The target is a DUF3303 domain-containing protein from Alphaproteobacteria.

Target sequence: MRMMMRFSIPVERGNEAFEDGTLGQVIQTVITETKAEAAYFMLEGGERTGYIFFDLEDVALLPKWNEIMFAALDAAIDVVPALTFDDLKRGLSS

Starting minibinder sequence: SREEALARLRTALAIVEDGELPDNAPRNAVEAVFVVPLDEDEQVNVEVPLLGGVPLRELDPDSPEGKESAAVREEIKALIARLEQ

Modelled complex:
């Protein structure tokens, strides 16, 4: 199932993690393990933010990746299905 | 799979050369990362500056942005060539 994971990192924790190299290391680990189709980075609400698009093969993998980001980065995380317009049309036609 | 890796590389190349941002790219995104599997045990992350959809030909080649985008373009082309051997 194609998923979108959005995360944001509090400014102070992001600064600490940037200075010691943890920020890049943790984010790279999650991108690599999800085999991300693409990941996009920006600032939202004044916080370092990322969006990761990936195919979820097993829902049990989500707690693993989320706990890594929670513990290392104090991240706020949202995970939702990445619907296409065709998915939306099929869902509304039933 | 090799087809998925090539598709990701071609998407990344279109960003750099033509400024064609992916449909899923948030408007405020400043960087994209594509995971490219090279074989069973090796993969690389290709980091692409998005630059608001400005294609490489419109960048000052002596600017930091132009130099970075040119280097990314060459990396992508080398990876495509490796996968098509």
């Amino acid at each position: 199932m194609r998923m979108m994971m959005r995360f944001s990192i509090p400014v102070e924790r992001g600064n600490e993690a940037f200075e010691d190299g943890t920020l890049g290391q943790v984010i790279q680990t999650v991108i690599t393990e999800t085999k991300a189709e693409a990941a996009y980075f920006m600032l939202e609400g004044g916080e370092r933010t990322g969006y990761i698009f990936f195919d979820l093969e097993d829902v049990a993998l989500l707690p693993k990746w989320n706990e890594i980001m929670f513990a290392a980065l104090d991240a706020a995380i949202d995970v939702v299905p990445a619907l296409t317009f065709d998915d939306l049309k099929r869902g509304l036609s039933s | 799979s090799r087809e998925e890796a090539l598709a990701r590389l071609r998407t990344a190349l279109a960003i750099v050369e033509d400024g064609e941002l992916p449909d899923n790219a948030p408007r405020n995104a400043v960087e994209a990362v594509f995971v490219v599997p090279l074989d069973e045990d090796e993969q690389v992350n290709v980091e692409v500056p998005l630059l608001g959809g400005v294609p490489l030909r419109e960048l000052d080649p002596d600017s930091p942005e132009g130099k970075e985008s040119a280097a990314v373009r060459e990396e992508i082309k080398a990876l495509i060539a490796r996968l098509e051997q």

All structures and binding outcomes here are predictions from modeled interfaces, not measurements.

The first design changes a binder loop with N28W, which is predicted to destabilize binding. The asparagine lies against target M42 and hydrogen-bonds to E44 and the L43 backbone. Tryptophan keeps the M42 and E44 contacts but loses the L43 bond. Elsewhere, new bonds form to target R2 and Q28, while contacts with I31, T32 and K35 disappear, suggesting that the large ring shifts the fit. The starting sequence remains the template, the best design so far.

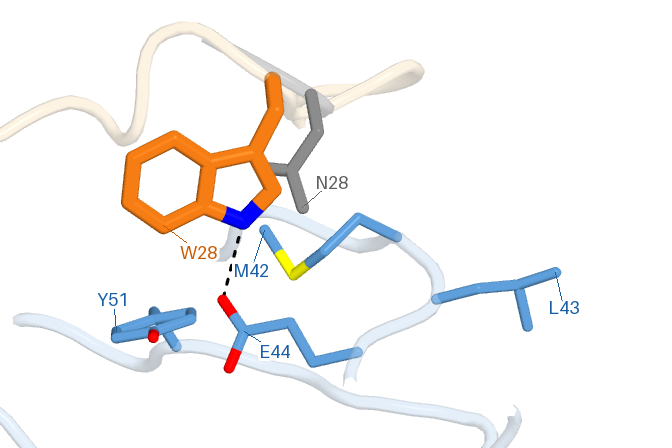
N28W beside target M42, L43, E44 and Y51, with the old side chain gray, the new one orange and target residues blue. Only one of the repeated predictions is pictured each time, with dashes for its possible hydrogen bonds; a bond that most other predictions lack is treated as absent in the text.

With F34K, in the binder's first strand, engagement with the target likely fades sharply. The phenylalanine rests against target A38, whereas the lysine variant cannot be placed reliably. A flexible, charged side chain may be a poor substitute for a hydrophobic one here.

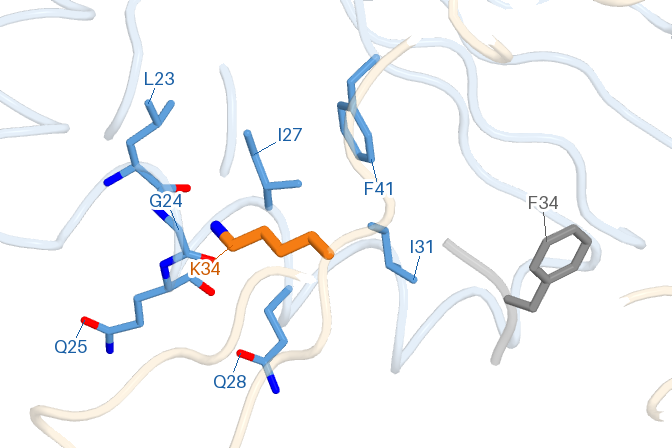
F34K laid onto the earlier design's pose, with target residues including I27, Q28, I31 and F41.

P22F is expected to weaken binding greatly. This loop proline only grazes target Y40, yet the variant has no dependable binding mode. So small a contact does not explain the loss, and proline's restraint of the backbone may matter more.

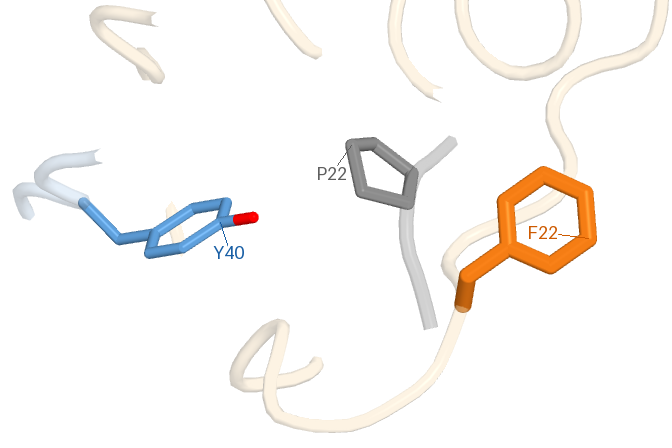
P22F near target Y40.

Binding for N24D, in the same loop, is predicted to be stronger than for the template. Aspartate keeps the asparagine's contact with target F53 and adds a salt bridge to R2, which appears to outweigh the nearby negative charge of E37. Binder V35 gains a backbone hydrogen bond with target E37, and binder N45 bonds to Q28. Meanwhile, V35 leaves target I31 and K35, and binder R8 loses its bond to A36. This design becomes the template.

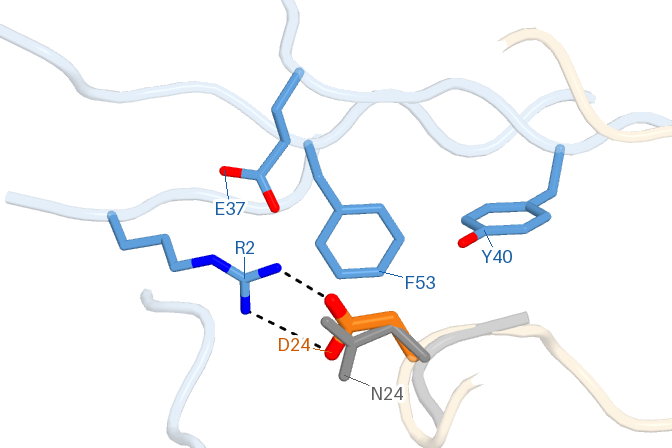
N24D among target R2, E37, Y40 and F53.

P22A loosens the binder's modeled hold. Alanine skims target Y40 just as proline does, but the backbone bond between binder V35 and target E37 is lost, while the bond from binder R8 to A36 returns. Since both small and large replacements do worse, proline probably helps set the loop's shape.

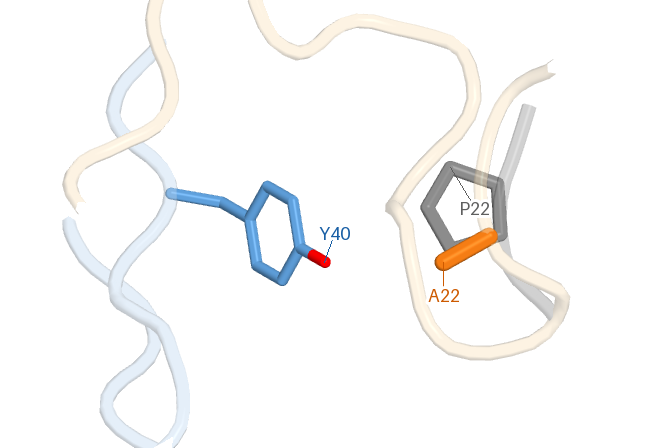
P22A near target Y40.

N28D is predicted to stabilize binding. Both side chains lie against target M42 and E44, but aspartate gives up a hydrogen bond to E44 and brings a like charge close to it. These contacts do not explain the gain. The change joins N24D in the template.

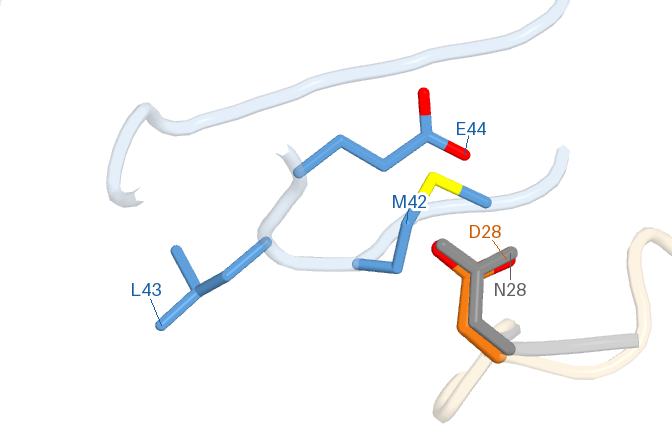
N28D beside target M42, L43 and E44.

The P26V variant likely engages the target far less well. This loop proline nestles against target Y40, M42 and Y51, and with valine no convincing complex emerges. Hydrophobicity alone seems insufficient, as the ring probably supplies both a close fit and a fixed backbone turn.

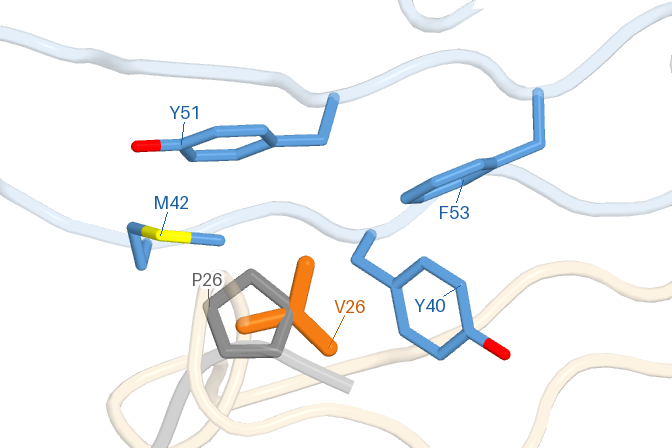
P26V among target Y40, M42, Y51 and F53.

P22F, now made on the template carrying both aspartates, is again expected to weaken binding greatly. The light touch on target Y40 gives way to an uncertain placement of the binder, so the earlier gains do not offset this change.

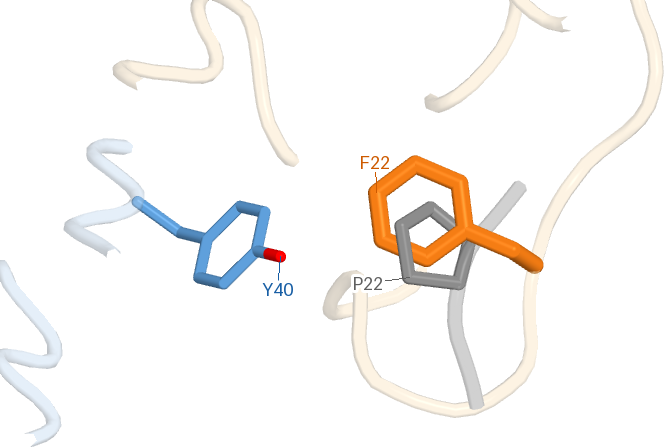
P22F on the updated template, near target Y40.

Predicted binding for F34Y is about level with the template. Tyrosine preserves the contact with target A38, reaches Y40 and hydrogen-bonds to it. The added bond brings no clear benefit, perhaps because it replaces bonds to water, and phenylalanine stays.

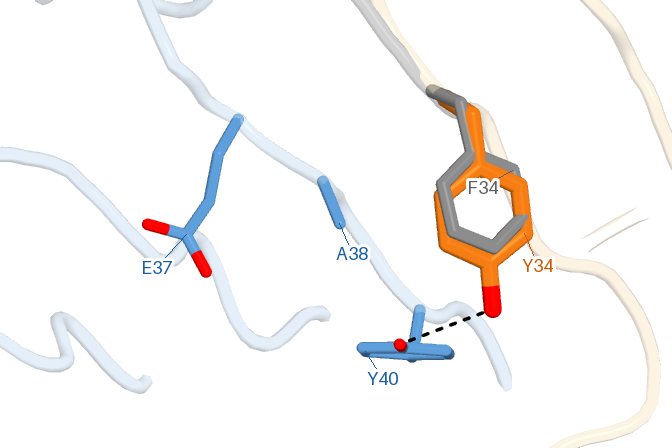
F34Y beside target E37, A38 and Y40.

Reversing the earlier change with D24N gives a looser hold in the model. Asparagine still touches target F53 and hydrogen-bonds to R2 and the L83 backbone, but the salt bridge is gone. This supports the charge pairing as the source of aspartate's advantage.

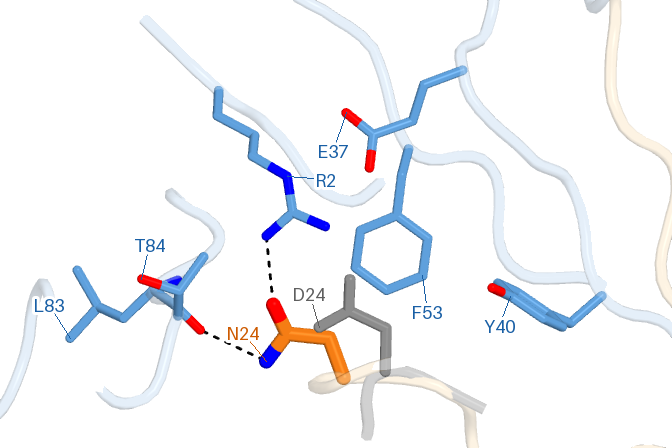
D24N with target R2, E37, F53 and L83.

A29S, in the loop just before the first strand, is computed to be destabilizing. Alanine sits against the ring of target Y40, whereas serine only brushes Y40, F41 and M42. A polar hydroxyl seems less suited to this spot than a plain methyl group.

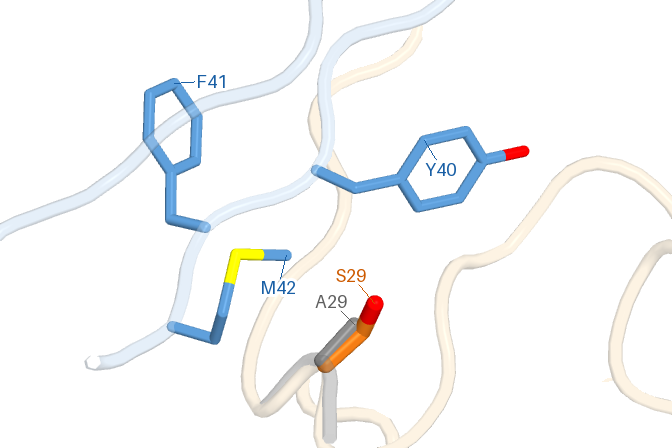
A29S beside target Y40, F41 and M42.

With D24Y, engagement likely weakens. Tyrosine lies against target R2, F53 and T84 and hydrogen-bonds to E37, removing the like-charge pairing but also the salt bridge. As with asparagine, neutral contacts apparently cannot make up for the lost attraction to R2.

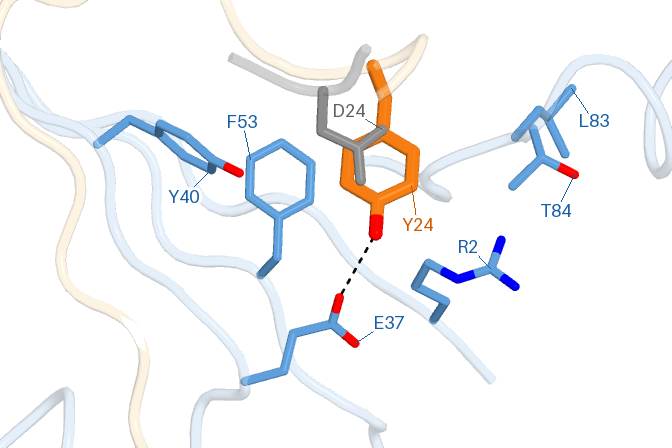
D24Y with target R2, E37, F53 and T84.

Q43R, in the binder's second strand, is expected to improve binding. In the template, glutamine makes only marginal contact with T32 in the target's helix. Arginine hydrogen-bonds to the T32 backbone, restoring a link present in the starting design, plausibly through its longer reach. The change is carried into the template.

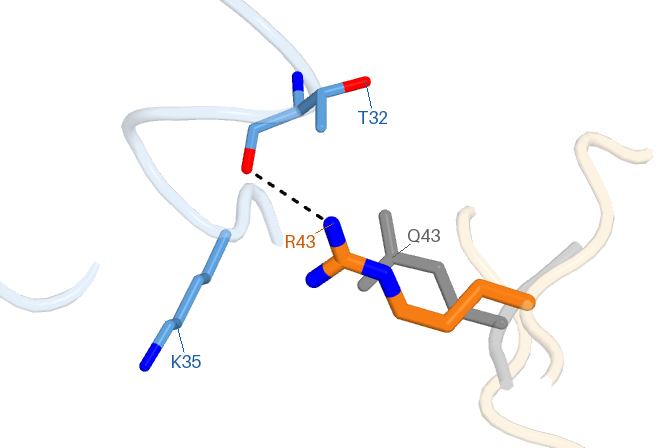
Q43R near target T32 and K35.

For E31R, in the first strand, binding strength seems about equal to the template's. Either residue pairs with target F41 through backbone hydrogen bonding, which may be why reversing the side-chain charge matters little. Binder P22 also settles against target Y40 without an evident gain, and the template keeps glutamate.

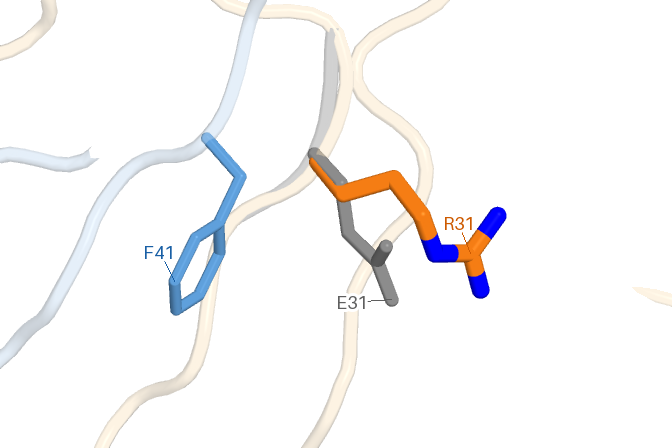
E31R beside target F41.

At the next strand position, A32G makes the predicted hold much looser. Alanine's methyl group meets target Y40, and the glycine variant finds no well-defined position on the target. Glycine removes that contact and adds flexibility, either of which could undermine the strand pairing.

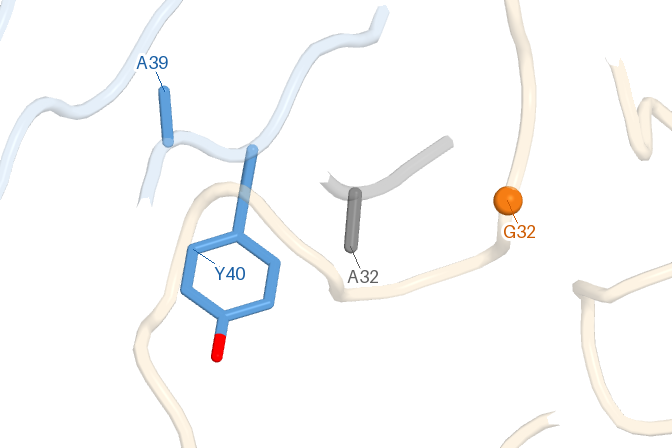
A32G laid onto the earlier design's pose, beside target A39 and Y40.

F34I is predicted to be roughly neutral for binding. Isoleucine trades the contact with target A38 for glancing ones with E37, A38 and Y40, and is not adopted. Taken with tyrosine and lysine, this suggests that the position needs a largely hydrophobic, strand-favoring residue more than a particular contact.

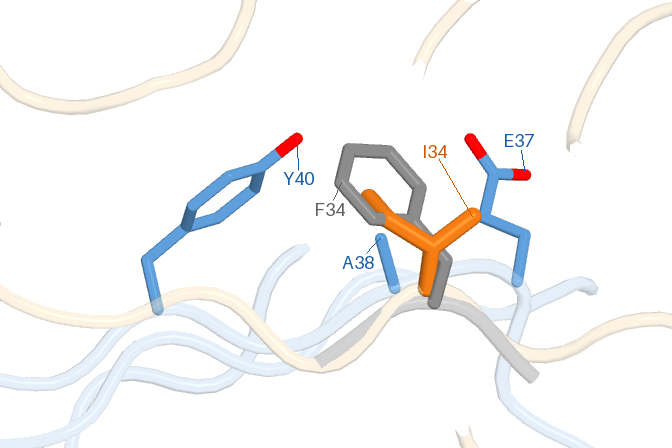
F34I beside target E37, A38 and Y40.

The L50Q variant's engagement likely drops steeply. This loop leucine lies at the fringe of target Y40, and glutamine makes no consistent contact with the target. The size of the loss is not explained by that contact, though leucine may support the binder's own fold.

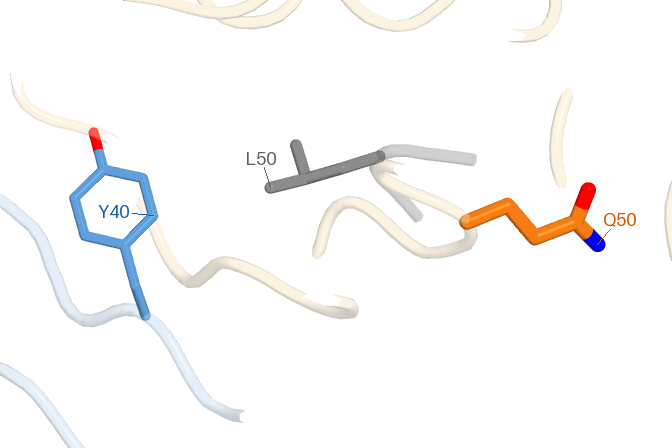
L50Q near target Y40.

The best design overall is N24D+N28D+Q43R, which has a confidently modeled interface and is predicted to bind far better than the starting sequence.

Final sequence: SREEALARLRTALAIVEDGELPDDAPRDAVEAVFVVPLDEDERVNVEVPLLGGVPLRELDPDSPEGKESAAVREEIKALIARLEQ

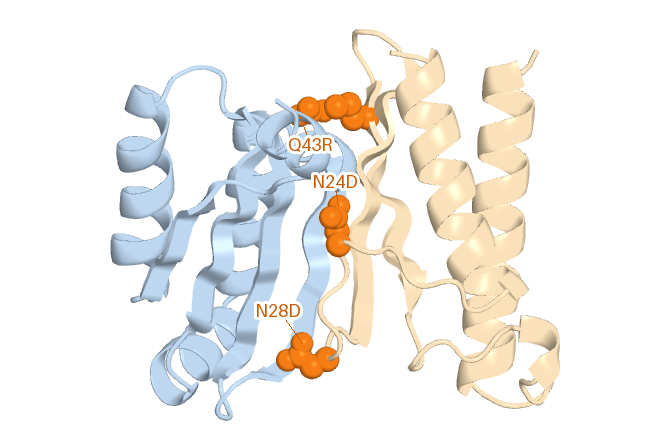
The final complex, with the target pale blue, the binder pale orange and the side chains of N24D+N28D+Q43R as orange spheres.

For this target, the predictions favor a binder strand that pairs with the target strand running from E37 to F41. Binder V30 and E31 make backbone bonds with F41, V33 with A39, and V35 with E37. Along this strand, position 31 accepts either glutamate or arginine, and position 34 accepts phenylalanine, tyrosine or isoleucine. Target Y40 is the center of the side-chain contacts and appears best served by compact nonpolar residues: binder A25, P26, A29 and A32, with P26 also covering target M42 and Y51.

Around this core, the models prefer aspartate at binder position 24 to pair with target R2, arginine at 43 to reach the T32 backbone, and aspartate at 28, although the reason for the last is unclear. They disfavor replacing the prolines at 22 and 26, as well as neutral residues at 24, tryptophan at 28, serine at 29, glycine at 32, lysine at 34 and glutamine at 50. Binder P22 and L50 are worth keeping even though they hardly touch the target.